The target is a four helix bundle protein from Candidatus Peribacteria: MHIRMHEKLIVWQESHKLCVWVYQLTGKFPDRERFGLITQMQRASFSVSANIAEGNRRRTTRDKIRFLNISAASLEEVHSGFFLAKDLQYISLEEFHKTDIFINRVSYLLMRFTIALKNV

The starting design is an 81-residue minibinder: SDEEEKKFEKFLDAAFDVLGAGFFMDKNGQIYYEESDDISIEDAIKVFEEAFEEFDLDSVEVIFIDKKGKFTKKKVKNLKK

The two are predicted to dock like this:
Amino acid sequence: MHIRMHEKLIVWQESHKLCVWVYQLTGKFPDRERFGLITQMQRASFSVSANIAEGNRRRTTRDKIRFLNISAASLEEVHSGFFLAKDLQYISLEEFHKTDIFINRVSYLLMRFTIALKNV
Amino acid sequence: SDEEEKKFEKFLDAAFDVLGAGFFMDKNGQIYYEESDDISIEDAIKVFEEAFEEFDLDSVEVIFIDKKGKFTKKKVKNLKK
């Protein structure tokens, strides 16, 4: 198994699972957030996995890393949104903690993949 | 030190290669292992112990997350020291 193929597959799969989780959890937010925080967080979470996939289609390492950096920035946007959701009491502390763990796992996988690309 | 940093990075790579996506580190350097169907927490502890010995590390605090989502914090030590 080629190490880069394996790492790329894992980071995309985990980002996709995170995106599903974000859609499920934000769907429970108050209706007043439909075109605010719900839309913003769902768009950001989709952007995480979409930019990983876009980077995979790029031919140069520089372009691949550029898209992975966009993905990482989108992930931080999702994270910030969950801090706000916790403080507004849209989610429980337990839901926030679970989501925080998930985001940190995806963040770590992104970092490992980006570093691996830089070393080739 | 620079040598200790390199040993730690090699440990991180080795642990990830064996434990997979359940192994990660947050922005503060806290290490986690989320139990998988393939590798139990007890087996992951053995992986950490073997890696510490291999890379001459003293101990690492790990937060373990079982399949029910229960958190357990444990300092995993190099058994050869």

The site centres on the helix carrying target residues I101 to R112. From the binder's first helix, D13 forms a salt bridge with target R112, and F16 rests against target L109 and R112. The binder's first strand, F23 to D26, covers target I101, N104, R105 and Y108, while binder K27 and E34 pair with target E76 and R105, respectively. All structures and binding outcomes here are computed rather than measured.

Under the F16Y+A21E variant, interaction with the target is predicted to be strongly disfavoured. Tyrosine adds a hydroxyl to the ring lying on target L109 and R112, and glutamate puts a charge in a binder loop near target I10 and E14. Either could be costly, but no reliable pose emerges to distinguish them. The starting sequence remains the working design.

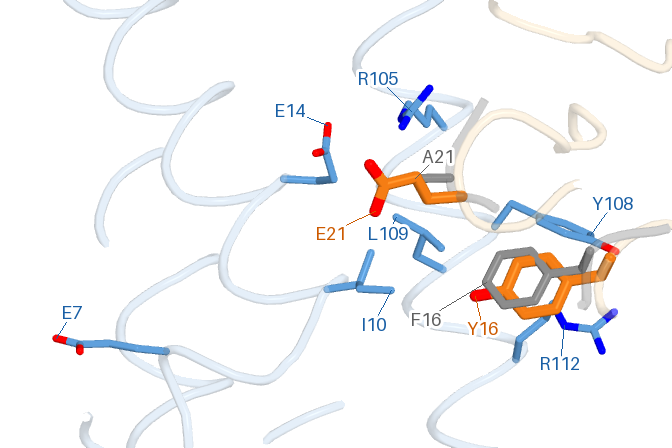
F16Y+A21E near target I10, E14, L109 and R112, with old side chains gray, new ones orange and target residues blue. Only one of the repeated predictions is pictured each time, with dashes for its possible hydrogen bonds; only those that persist from model to model count as bonds in the text.

L12F+F71Y is expected to lower affinity and is dropped. Binder L12, in the first helix, only grazes target Y108 and R112, while binder F71, on the fourth strand, lies against target H97 and I101. Extra bulk or a poorly placed hydroxyl might interfere, though the complex is too uncertain to tell.

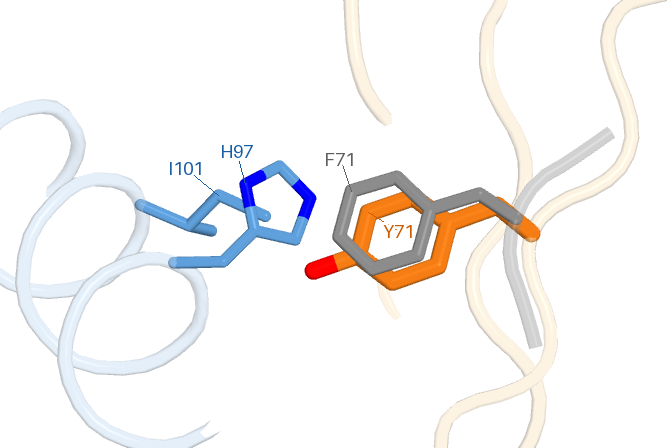
F71Y beside target H97 and I101.

Next to the working design, F16H+E34L is predicted to bind far worse. Histidine offers target L109 a smaller, more polar ring, and leucine on the binder's second strand cannot keep the salt bridge to target R105. The variant finds no convincing placement and is set aside.

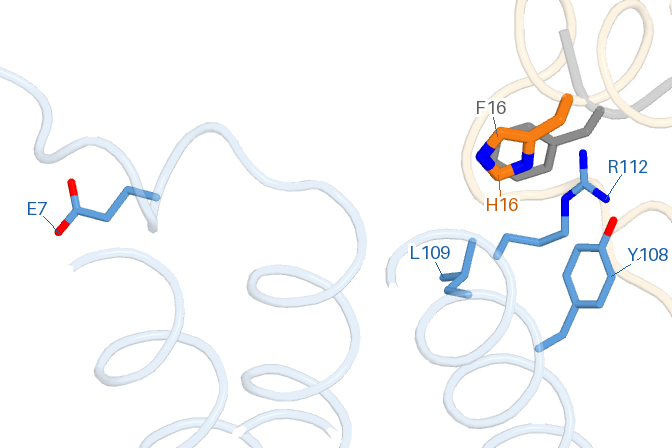
F16H with target E7, Y108, L109 and R112.

In the modelled complex, D17N+F24I+I65V binds about as favourably as the working design, which stays unchanged. Binder I24 keeps target I101, N104 and R105 but loses Y108, and the shorter V65 on the binder's third strand hardly reaches target I101. Binder position 17 stays peripheral. Some trimming of this packing seems tolerable.

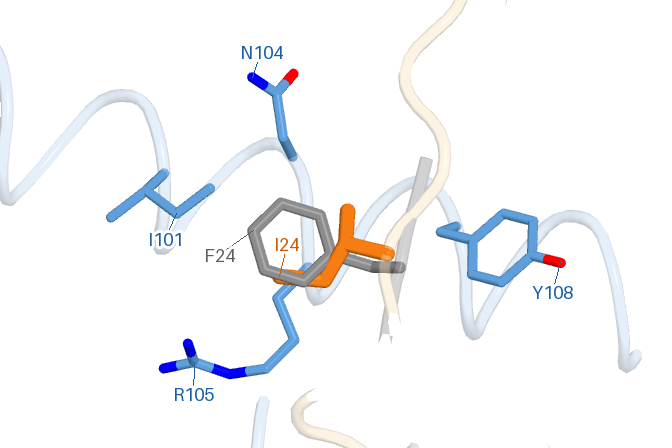
F24I among target I101, N104, R105 and Y108.

Introducing F16E+F24L sharply decreases predicted affinity, and neither mutation is kept. There is no dependable pose, but since the binder tolerates isoleucine at 24, I suspect the glutamate, which would bring a carboxylate up against hydrophobic target L109.

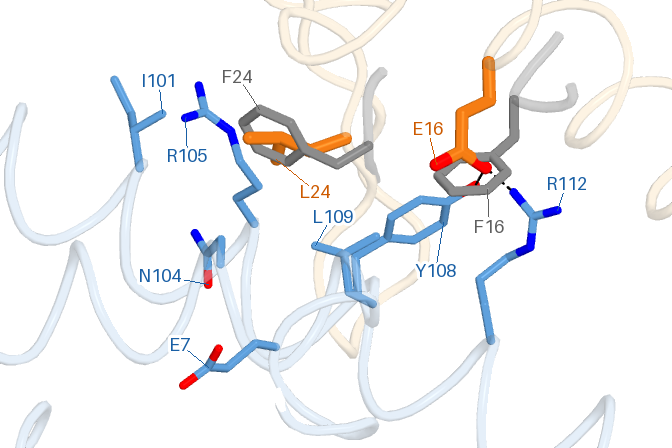
F16E+F24L with target I101, R105, Y108, L109 and R112.

F24W+K27R+E34Q is predicted to give a tighter binder and becomes the working design. In the loop after the binder's first strand, R27 keeps the salt bridge to target E76, lies against target H79, and hydrogen bonds to target H79 and N104, with a backbone hydrogen bond to the latter as well. Binder W24 holds target R105 and Y108 but gives up I101 and N104, and binder Q34 loses the salt bridge to target R105.

Elsewhere, binder F16 gains target Y108, while binder A21 settles against target I10 and makes a backbone hydrogen bond to target R105. Arginine's broad hydrogen-bonding head is an attractive explanation, although the three mutations cannot be separated.

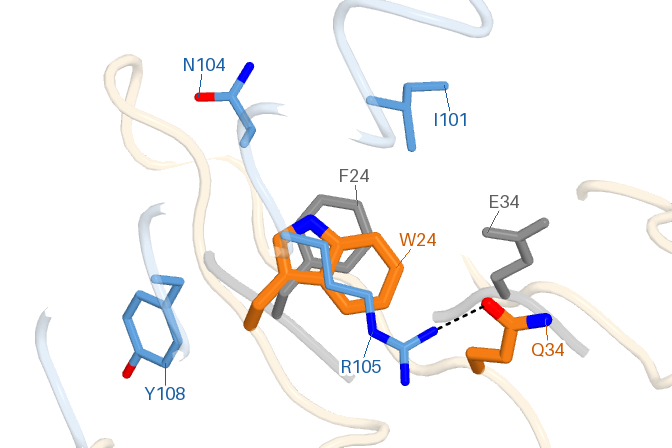
F24W+E34Q with target I101, N104, R105 and Y108.

With L12Y+A21L, the modelled interaction is heavily disfavoured, and the pair is discarded. Binder A21 now sits against target I10 and L109, so leucine may crowd the loop and disturb its backbone hydrogen bond. Without a credible pose, the larger ring at binder position 12 is also suspect.

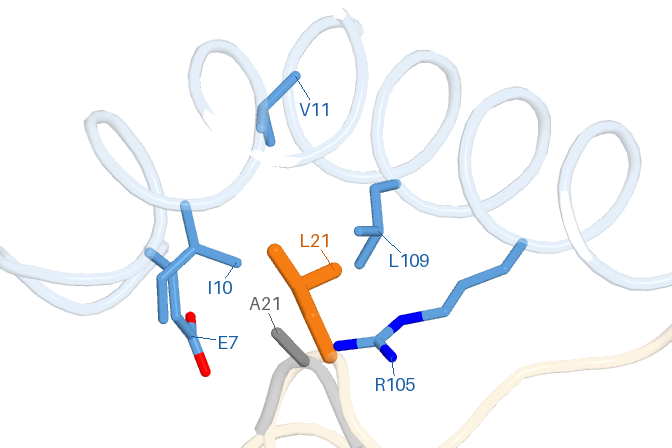
A21L laid onto the earlier design's pose, near target I10, V11, R105 and L109.

G22D+Q34W+F71V is expected to lower affinity greatly and is also rejected. It replaces a flexible loop glycine and adds a bulky indole, both near target R105, while shortening the side chain that meets target I101. Aspartate might seem a natural partner for that arginine, but no trustworthy pose shows what happens.

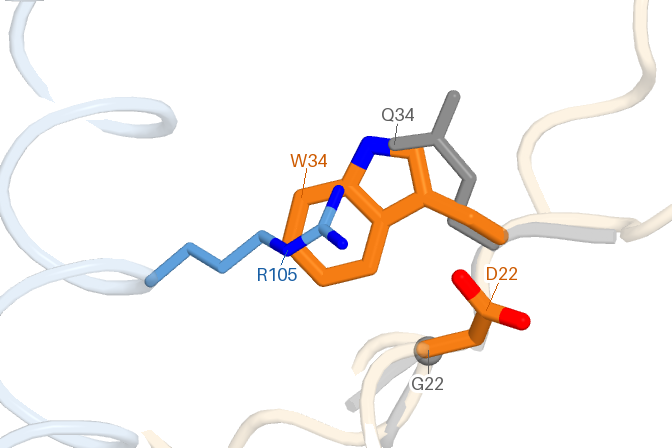
G22D+Q34W laid onto the earlier design's pose, beside target R105.

Compared with the working design, A21T+F71L is predicted to bind better, and both mutations are carried forward. Binder T21 retains target I10, L109 and the backbone hydrogen bond to R105, and also reaches target E7. Binder L71 largely lets go of target I101. Threonine may be small enough to fit the loop while filling more space than alanine, though the leucine could contribute too.

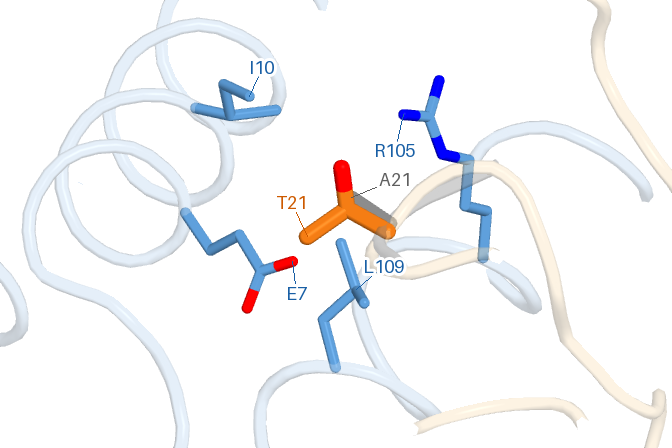
A21T among target E7, I10, R105 and L109.

When modelled with the target, the double reversion T21A+W24F binds about as well as the working design, so T21 and W24 stay. Alanine keeps only its packing with target I10, whereas phenylalanine recovers target I101 and N104. A loss in the loop may be offset by a gain on the strand.

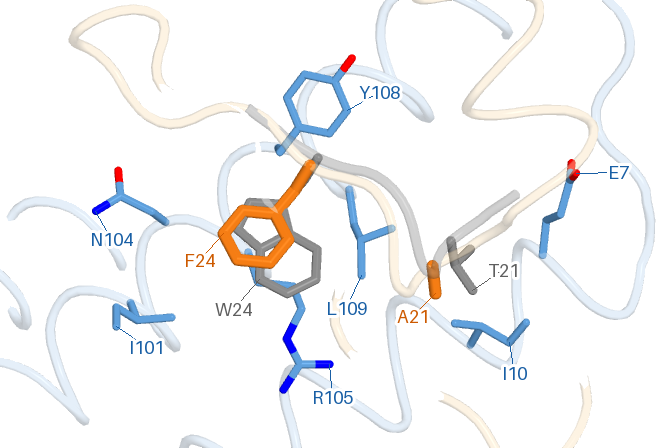
T21A+W24F with target E7, I10, I101, N104 and Y108.

Introducing F16T+G22A+F23V greatly reduces computed affinity, and the variant is dropped. At this stage binder F16 touches target I3, Y108, L109 and R112, and binder F23 also leans on target Y108. Small branched side chains probably cannot replace those rings, although there is no settled pose, and an effect of losing the glycine cannot be excluded.

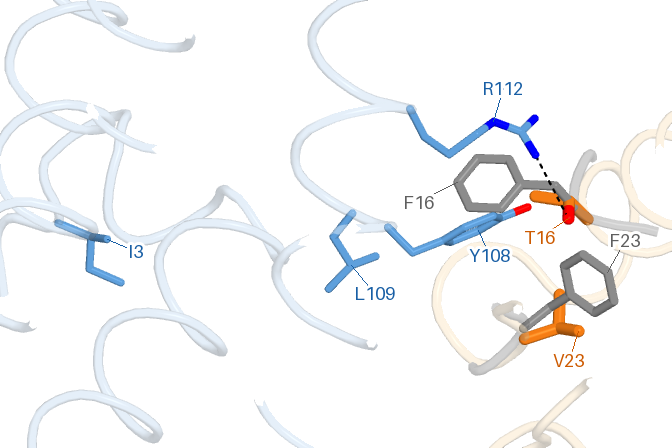
F16T+F23V with target I3, Y108, L109 and R112.

G22K+E50K comes out as a likely tighter binder in the prediction and becomes the working design. The contacts do not explain this. Binder K22 puts a positive charge close to target R105, binder Q34 loses a hydrogen bond it has been making to that arginine, and position 50, on the binder's second helix, has no consistent target contact before or after.

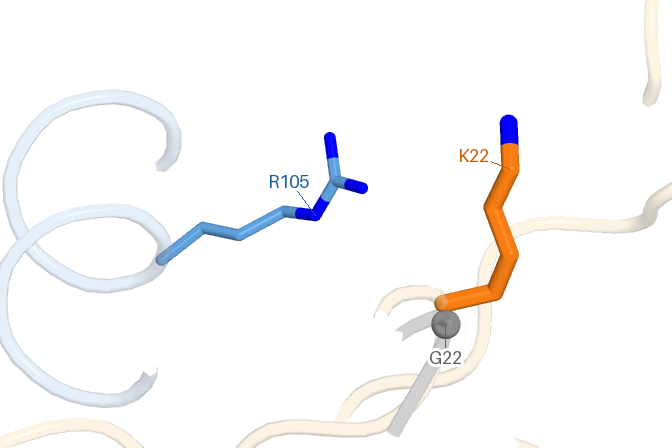
G22K beside target R105.

Under W24F+M25P, binding is predicted to be strongly disfavoured, so the working design stands. The contacts change little: both positions still meet target Y108, and binder F24 and L71 even pick up target I101. Since F24 is tolerated in earlier variants, proline is the likelier cause, perhaps because it removes a backbone NH and constrains the first strand.

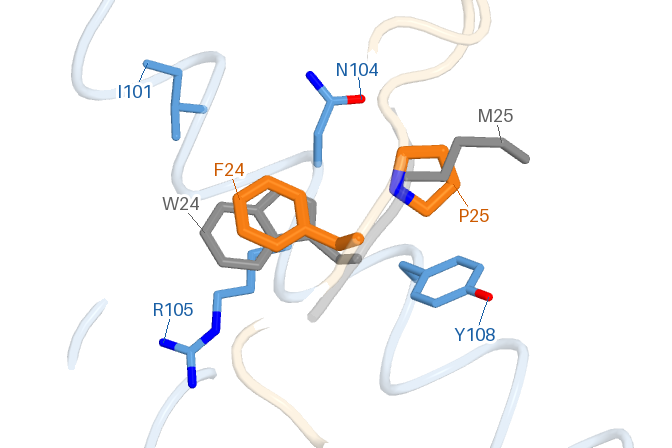
W24F+M25P with target I101, N104, R105 and Y108.

L12V+F16Y+G20H is expected to weaken binding substantially and is not kept. Binder V12 and the loop residue H20 only brush the target. Binder Y16 keeps target Y108 and R112 but loses L109, and binder R27 loses its backbone hydrogen bond to target N104. The added hydroxyl may push the ring off its hydrophobic seat, consistent with the first variant.

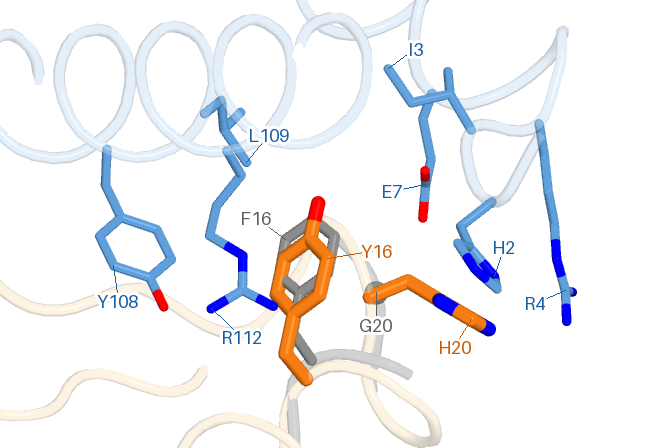
F16Y+G20H with target R4, E7, Y108, L109 and R112.

Relative to the working design, D13R+F16M+R27H is predicted to bind far worse and is discarded. No reliable pose results, but the chemistry suggests several problems. Binder R13 would face target R112 with a like charge, methionine lacks the flat ring, and histidine is shorter than arginine and mostly neutral, making it a poor partner for target E76.

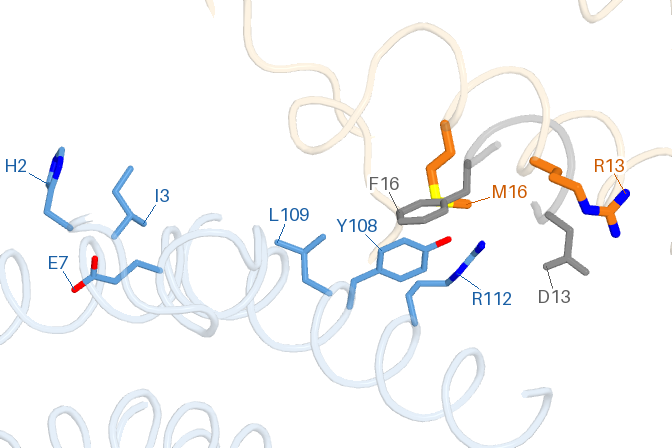
D13R+F16M with target Y108, L109 and R112.

In the computed complex, F16M+L71F binds much less favourably than the working design and is not adopted. Binder F71 regains target I101, but binder M16 loses target L109 while keeping Y108 and R112, and binder R27 no longer lies against target H79. Because earlier working designs carry F71, methionine is the likelier cause, and it loses the same contact as tyrosine does.

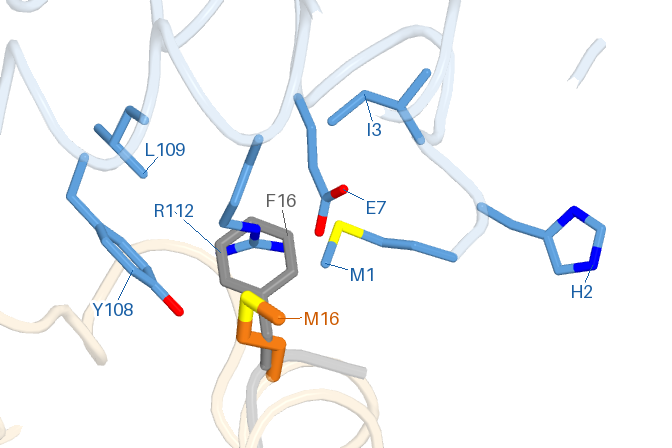
F16M with target I3, Y108, L109 and R112.

The best design overall carries A21T+G22K+F24W+K27R+E34Q+E50K+F71L and is predicted to bind far better than the start, with a confidently modelled interface: SDEEEKKFEKFLDAAFDVLGTKFWMDRNGQIYYQESDDISIEDAIKVFEKAFEEFDLDSVEVIFIDKKGKLTKKKVKNLKK

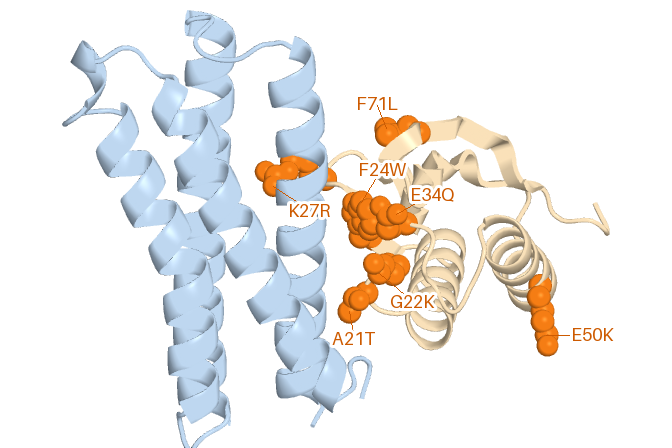
The whole final complex, with the target pale blue, the binder pale orange and the side chains that differ from the start as orange spheres.

For this target, the predictions favour phenylalanine at binder position 16, against target Y108, L109 and R112, with a nearby aspartate at 13 pairing with that arginine. Every variant replacing F16 fares far worse, although each carries other mutations too. They favour a small residue, threonine or alanine, at binder position 21 beside target I10, and arginine at binder position 27 to engage target E76, H79 and N104. Between these, binder positions 23 to 25 supply hydrophobic side chains around target Y108, with tryptophan, phenylalanine or isoleucine workable at 24, while binder D26 and Y32 rest on target N104 and I101.

The salt bridge from binder position 34 and close packing from 65 or 71 appear dispensable, and the lysines at 22 and 50 are favoured as a pair without a clear structural reason. As far as combined mutations allow a judgement, the predictions argue against polar or flexible replacements at binder position 16, bulky or acidic residues at 21, proline in the first strand, and giving up the charge pairs at 13 and 27.